Student: The target is a 3-hydroxymyristoyl/3-hydroxydecanoyl-(acyl carrier protein) dehydratase from Flavobacteriaceae: MMNSEKAYIDIKNYLPHLQPMLMVDAIEHICLERVLTHFEIKADCIFIEDNCLSASGLIENAAQTCSSISGQHYFDKEPSAESQGNPGILGFISSIKKITIHKLPEIGTKIQTEANLVAQVQMPEYSICTLKVTAYHLDTLFLEGEMNLFLQKN

The starting design is a 92-residue minibinder: FTLTPEDRNYSGVKVKGLRKTDYGYIARHEALDADGNVLQELEVAANLSPEKMPMEGADIILKALEAAGKEPSAELIKLPNGDYLVIIKVKN

A model of the two together, with the target as the first chain:
């Protein structure tokens, strides 16, 4: 169940990444078909190049945003869920048709990244979700693209 | 390329089809295991120099390995056909 009443949702319950590799500060909104995140680009970020977030960092921010759609149902904080070594569905980017990067954001920018589910192919052992993602700040578009998230069922 | 920390058996990245576009450069990055199987694919179009484009996919993997406490290193090799291979080694 989403905690939409808070200003921001704690991302650690939706993604397995830890600092310094975690590239999302908070989830602003999440539902079954959409997620909106933000991330402030700080000087100590591991993806900084020439006073900007690098292309690789921007891509990782987008991938983490996309994966959080699936993560809202995966991460079980109860210890018994680890039993049997069967953690449920794992999400990861399996293929990307194209990512286009228009501009790299500078240190100090708080980017917003939105992922929308546009298609899903359901199979017995897995599903493939196609997500459209954009990363922006105000009227400036930094990244847009489509990603396929492979969800392997146990 | 890495959505979870448990998937860290990458041995390299093959960068294919680097070419100029109207807005910069485009290339396909294939993350490989030790046997050469493609584990993930990523096509990137960006207004970046052709010198920076080949390393963008591998940089994600290197940063993820460093964040996991490993000591990764990479070697970028330009292949005769114009493609690139990034060899990733981990000492931990």
């Amino acid at each position: 169940m989403m905690n939409s009443e808070k200003a921001y949702i704690d991302i650690k319950n939706y993604l397995p990444h830890l600092q310094p590799m975690l590239m999302v500060d908070a989830i602003e909104h999440i539902c079954l078909e959409r997620v909106l995140t933000h991330f402030e680009i700080k000087a100590d970020c591991i993806f900084i190049e020439d006073n900007c977030l690098s292309a690789s960092g921007l891509i990782e921010n987008a991938a983490q945003t996309c994966s959080s759609i699936s993560g809202q149902h995966y991460f079980d904080k109860e210890p018994s869920a680890e039993s049997q070594g069967n953690p449920g569905i794992l999400g990861f980017i399996s293929s990307i048709k194209k990512i286009t990067i228009h501009k790299l954001p500078e240190i100090g920018t708080k980017i917003q990244t939105e992922a929308n589910l546009v298609a899903q192919v359901q199979m017995p052992e897995y599903s493939i979700c196609t997500l459209k993602v954009t990363a922006y700040h105000l009227d400036t578009l930094f990244l847009e693209g489509e990603m396929n998230l492979f969800l392997q069922k146990n | 390329f890495t959505l979870t920390p448990e998937d860290r058996n990458y041995s390299g990245v093959k960068v294919k089809g680097l070419r100029k576009t109207d807005y910069g450069y485009i290339a396909r990055h294939e993350a490989l295991d030790a046997d050469g199987n493609v584990l993930q694919e990523l096509e990137v179009a960006a207004n970046l120099s052709p010198e920076k484009m080949p390393m963008e996919g591998a940089d994600i993997i290197l940063k993820a390995l460093e964040a996991a406490g490993k000591e990764p290193s990479a070697e970028l090799i330009k292949l005769p056909n114009g493609d690139y291979l990034v060899i990733i080694k981990v000492k931990n």

How does it sit?

Tutor: Structures and binding outcomes alike are computed here, not measured. The binder's third strand pairs with a target strand, its Glu43 and Ala45 making backbone hydrogen bonds with target Ile99, and Ala45 also with Ile101. Binder Leu42 and Val44 rest against target Ile59. Alongside, the binder's first helix covers target Ser56, Ile46, Phe47, Pro20 and Met21.

Student: In the first round, is the binder with p.Glu41Asp weaker or stronger?

Tutor: Far weaker, as predicted. Binder Glu41, in the pairing strand, only grazes target Ser94, Ser95 and Ile96, yet with aspartate the binder cannot be placed reliably. Aspartate keeps the charge but suits strands less well, which may be the cause.

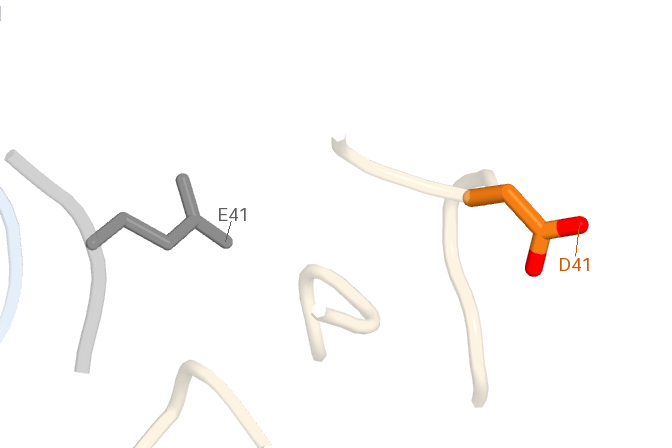
Binder p.Glu41Asp laid onto the earlier pose, old side chain gray and new orange, with no target residue (blue elsewhere) near enough to draw. These views use one predicted model apiece and draw its polar contacts as dashes; the discussion ignores those that don't recur across predictions.

Student: Which way does binding move with p.Leu3Gly/p.Leu42Tyr?

Tutor: Sharply downward in the prediction, with no dependable pose. Binder Leu3, in a loop, has no steady contact, while Leu42 nestles against target Ile59, Ile96 and Ile99. Tyrosine may be too bulky and polar there, though the glycine could also be responsible.

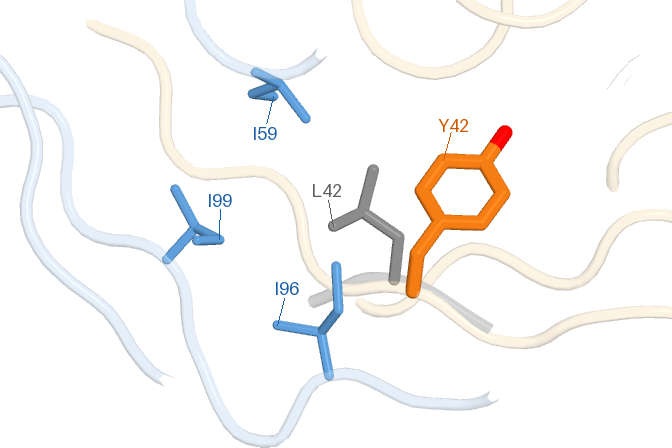
Binder p.Leu42Tyr laid onto the earlier pose, with target Ile59, Ile96 and Ile99.

Student: Is p.Glu43Pro deleterious to binding?

Tutor: Yes, it is predicted to be severely deleterious. The backbone of binder Glu43 bonds with that of target Ile99, and the variant finds no convincing placement. Proline lacks an amide hydrogen and distorts strands, so it probably breaks the pairing.

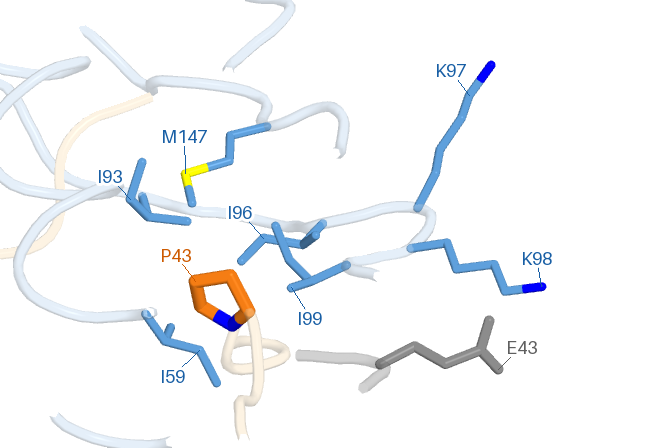
Binder p.Glu43Pro overlaid on the earlier pose, with target residues including Ile96, Lys97, Lys98 and Ile99.

Student: Would ordering p.Leu42Met give me a better binder than I have now?

Tutor: Yes, a better one by prediction, and it becomes the running best. Binder Met42 still lies against target Ile59 and Ile96 but gives up Ile99, and binder Lys63 loses a hydrogen bond to the backbone of target Ile46. Those losses don't explain a gain; perhaps flexible methionine fits the hydrophobic patch more comfortably.

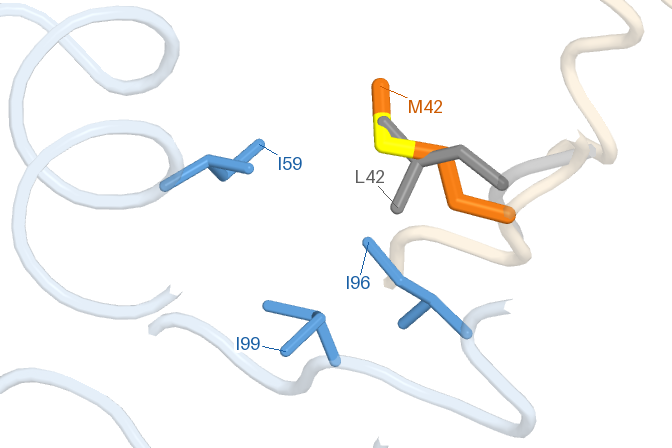
Binder p.Leu42Met with target Ile59, Ile96 and Ile99.

Student: Building on Met42, is p.Asn47Ser/p.Leu48Gly weaker or stronger?

Tutor: Much weaker in the model, with no settled pose. In the loop after the pairing strand, binder Asn47 brushes target Ile101, and Leu48 brushes target Ala55 and Leu104. The loop's shape may matter, but the two substitutions cannot be separated here.

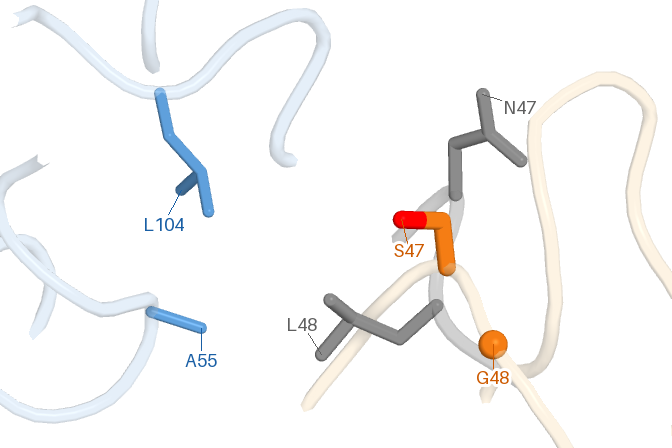
Binder p.Asn47Ser/p.Leu48Gly overlaid on the earlier pose, with target Ala55 and Leu104.

Student: In which direction does p.Glu56Gly take binding?

Tutor: Predicted binding falls steeply. Binder Glu56, in the first helix, leans on target Ala55 and hydrogen-bonds with Ser56. With glycine the placement becomes uncertain, plausibly because so flexible a residue loosens the helix.

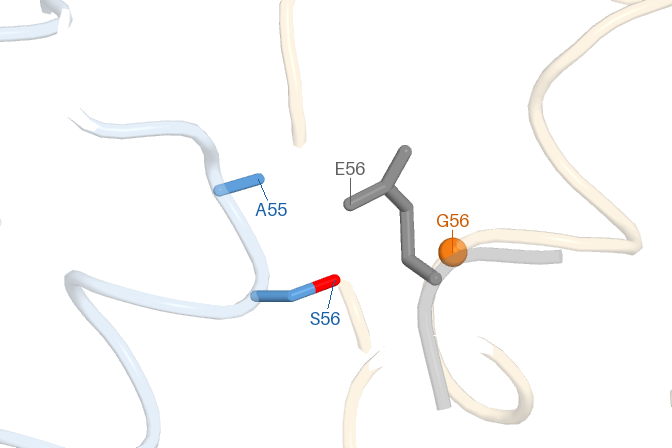
Binder p.Glu56Gly laid onto the earlier pose, with target Ala55 and Ser56.

Student: Is p.Leu48Val deleterious?

Tutor: Yes, highly so in the prediction, and no reliable pose remains. Binder Leu48 only just reaches target Ala55 and Leu104. Shorter, beta-branched valine may lose that reach or reshape the loop, though such light contacts hardly explain so large a drop.

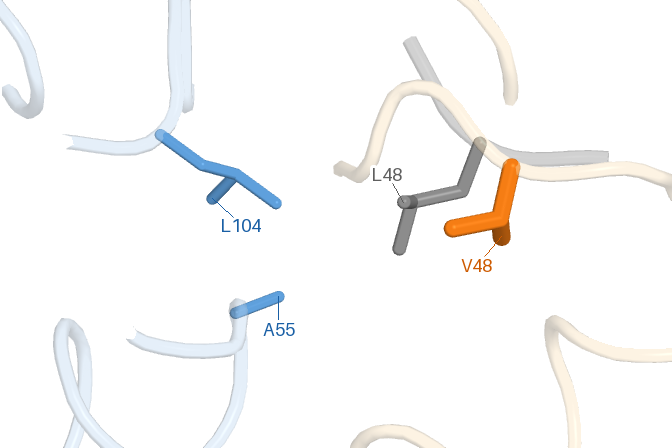
Binder p.Leu48Val laid onto the earlier pose, with target Ala55 and Leu104.

Student: Would p.Asn47Leu be a better binder to order?

Tutor: No, it is expected to be far worse. Binder Asn47 merely skims target Ile101, yet the leucine variant has no trustworthy placement. Asparagine adopts turn geometries that most residues find awkward, which could account for both variants at this position.

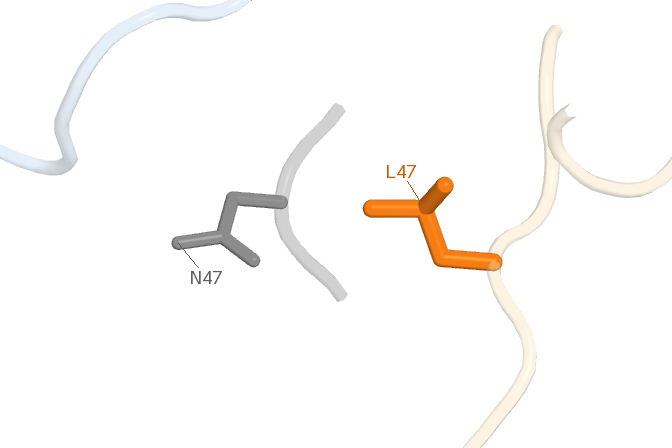
Binder p.Asn47Leu overlaid on the earlier pose, with no target residue near enough to draw.

Student: Weaker or stronger with p.Leu3Lys/p.Glu41Asn?

Tutor: Far weaker, as modelled, with no clear pose. In the running best, the backbone of binder Leu3 hydrogen-bonds to target His17, while Glu41 lies against target Ser95 and pairs with the Ile96 backbone. Asparagine, like aspartate, is a poor strand former, but the lysine may contribute too.

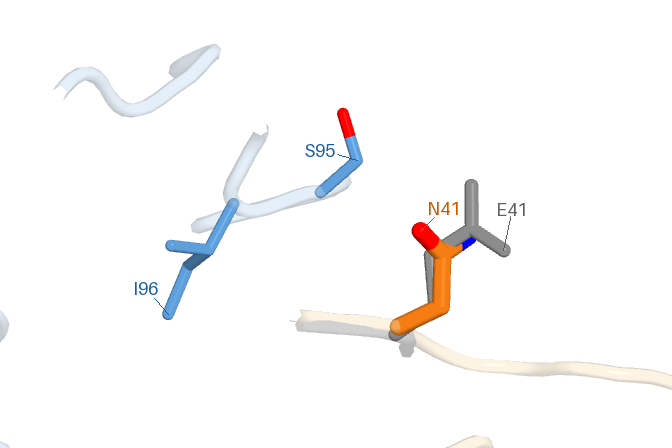
Binder p.Glu41Asn laid onto the earlier pose, with target Ser95 and Ile96.

Student: Does binding shift either way with p.Phe1Arg?

Tutor: Computed binding goes a long way down. Binder Phe1 has only a glancing contact with target Glu60. Arginine might seem a natural partner for that acid, yet the variant cannot be placed with confidence. The contacts leave this unexplained.

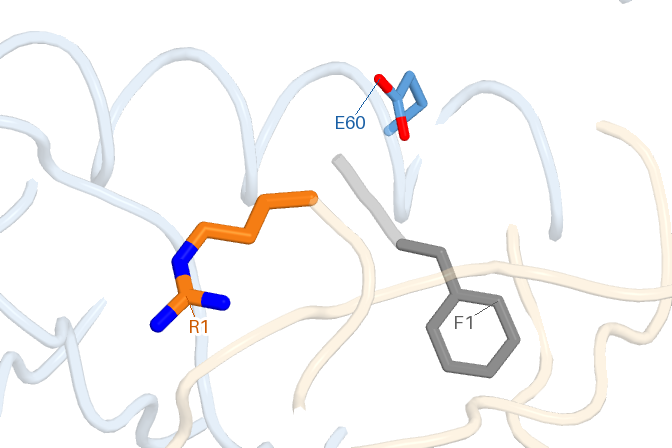
Binder p.Phe1Arg overlaid on the earlier pose, with target Glu60.

Student: Is p.Thr2Ser/p.Ala45Glu deleterious?

Tutor: No, it is predicted to be advantageous, and both substitutions join Met42 in the running best. Binder Glu45 keeps the backbone bonds to target Ile99 and Ile101, and adds packing and a salt bridge with target Lys98. Binder Ser2 hydrogen-bonds to target His17, which threonine only grazed, and binder Tyr23 now meets target His102. The charge pairing is an appealing explanation, but neither substitution is tested alone.

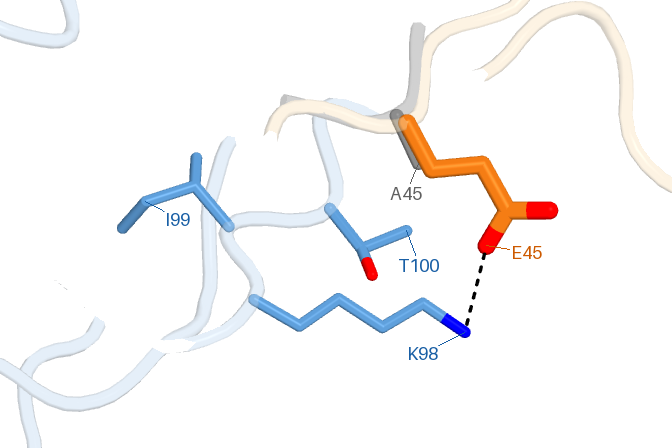
Binder p.Ala45Glu with target Lys98, Ile99 and Thr100.

Student: Would ordering p.Glu56Ala/p.Asp59Glu improve on that?

Tutor: No, the prediction is an equivalent binder, so the running best stands. Binder Ala56 keeps the backbone hydrogen bond to target Ser56, but loses glutamate's side-chain bonds to it and the contact with Ala55. Binder Glu59 still touches Ser56, without aspartate's hydrogen bond or its closeness to the like-charged target Glu49. Lost bonds and eased repulsion may cancel, or both may matter little.

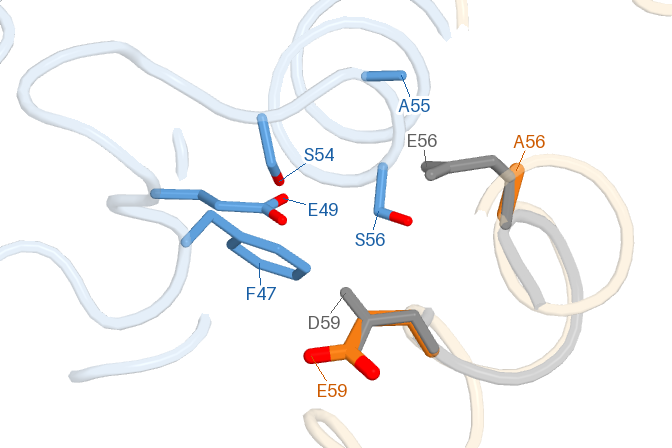
Binder p.Glu56Ala/p.Asp59Glu with target Phe47, Glu49, Ser54, Ala55 and Ser56.

Student: Is the binder with p.Glu41Tyr weaker or stronger?

Tutor: Neither, by prediction, so Glu41 stays. Tyrosine makes the same contact with target Ser95 and the same backbone bond with Ile96. Set beside the aspartate and asparagine variants, this suggests that suiting a strand matters more here than charge.

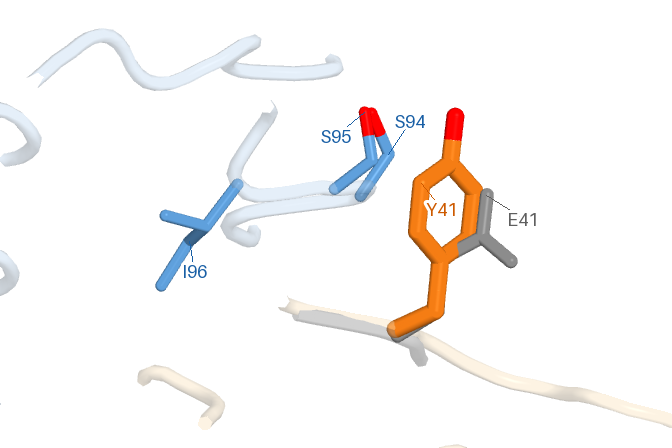
Binder p.Glu41Tyr with target Ser94, Ser95 and Ile96.

Student: Which way does binding move with p.Glu56Ile?

Tutor: Upward in the model, and Ile56 enters the running best. It keeps the contact with target Ala55 and the backbone bond to Ser56 while shedding glutamate's side-chain hydrogen bonds. Binder Lys52 also gains a salt bridge with target Asp50. An uncharged side chain large enough to pack may suit this spot near target acids.

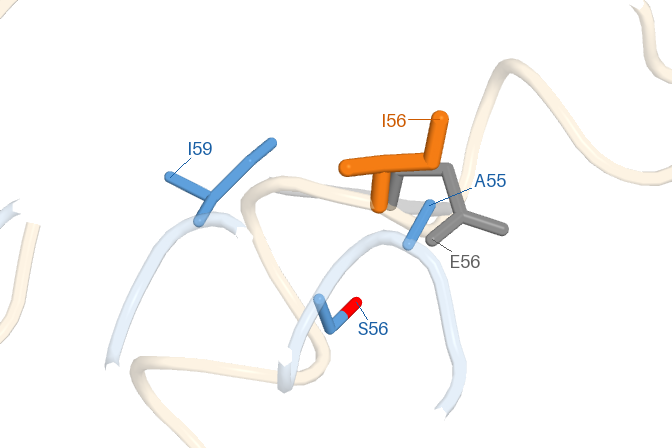
Binder p.Glu56Ile with target Ala55, Ser56 and Ile59.

Student: Is p.Arg8Tyr deleterious?

Tutor: No, it is predicted to be neutral, and is not kept. Binder Arg8, in a loop, rests on target Phe92, whereas tyrosine finds no lasting contact. Binder Tyr23 also loses its hold on target Thr100 and His102, so these contacts appear dispensable.

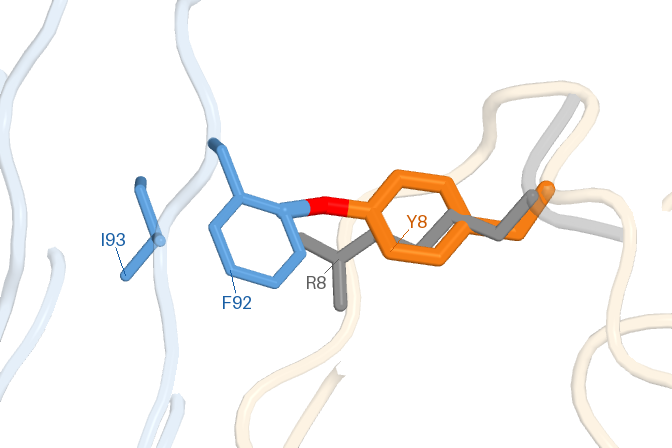
Binder p.Arg8Tyr with target Phe92 and Ile93.

Student: Would I get a better binder by ordering p.Arg8Lys/p.Glu66Lys?

Tutor: No, an equivalent one is expected, and neither substitution is carried forward. Binder Lys8 only brushes target Phe92, where arginine packed. Binder position 66, in the first helix, makes no steady contact with either charge, which probably explains why the reversal is tolerated.

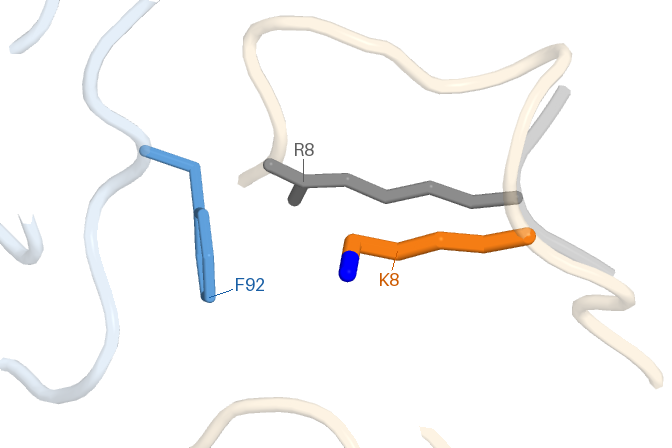
Binder p.Arg8Lys with target Phe92.

Student: And p.Arg8Met, weaker or stronger?

Tutor: Neither, as computed, so Arg8 remains. Methionine loses the contact with target Phe92 at no evident cost, again suggesting that this binder position contributes little.

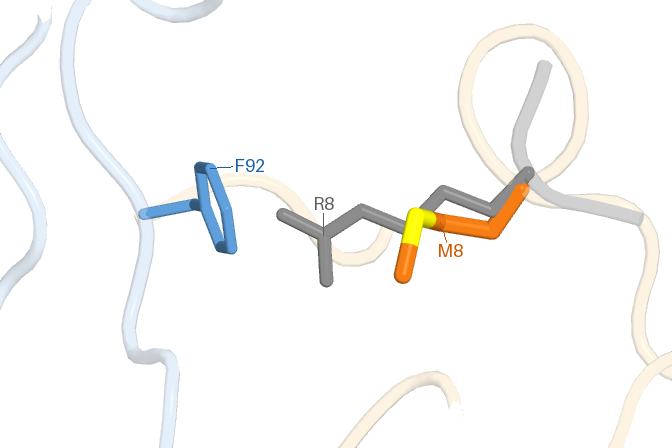
Binder p.Arg8Met with target Phe92.

Student: In which direction does p.Glu43Arg take binding?

Tutor: Predicted binding stays about level, and the running best is unchanged. Binder Glu43 pairs with the backbones of target Ile96 and Ile99, while arginine keeps only the Ile99 bond. Since charge reversal is tolerated and proline is not, this position probably works through its backbone.

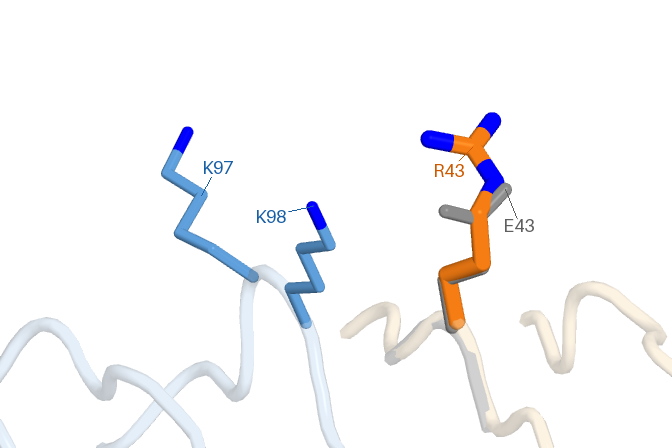
Binder p.Glu43Arg with target Lys97 and Lys98.

Student: Which design is best over all the rounds?

Tutor: The one with p.Thr2Ser/p.Leu42Met/p.Ala45Glu/p.Glu56Ile. It is predicted to bind far better than the start, with a confidently modelled interface. Its sequence is: FSLTPEDRNYSGVKVKGLRKTDYGYIARHEALDADGNVLQEMEVEANLSPEKMPMIGADIILKALEAAGKEPSAELIKLPNGDYLVIIKVKN

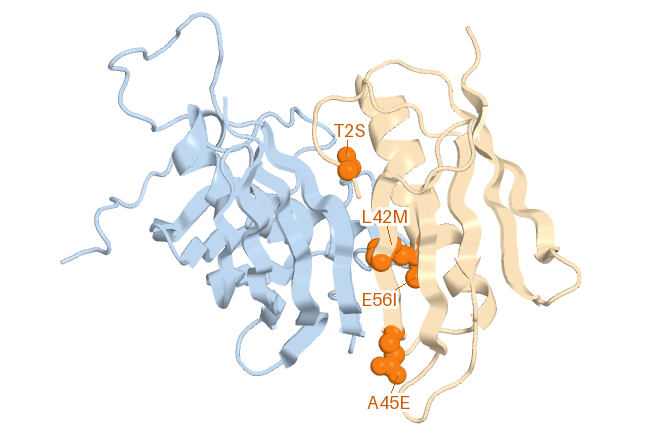
The whole final complex, target pale blue and binder pale orange, with side chains that differ from the start as orange spheres.

Student: So what does this target want from a binder?

Tutor: The predictions favor a strand that pairs with target Ile96, Ile99 and Ile101 through the backbones of binder positions 41, 43, 45 and 47. Position 41 accepts glutamate or tyrosine, and 43 glutamate or arginine. Hydrophobic binder side chains, Met42, Val44 and Ile60, gather on target Ile59, with methionine preferred to leucine at 42. In the helix, they favor isoleucine at 56, against target Ala55. They also favor binder Glu45 facing target Lys98, though its gain is shared with Ser2.

They argue against proline at binder position 43, aspartate at 41, glycine at 56 and arginine at 1, and for leaving Asn47 and Leu48 alone. Tyrosine at 42 and asparagine at 41 are suspect, but each comes with a change at Leu3. Binder positions 8 and 66 look tolerant. Light contact alone is no sign that a residue is free to change, since it may hold the strand or loop in shape.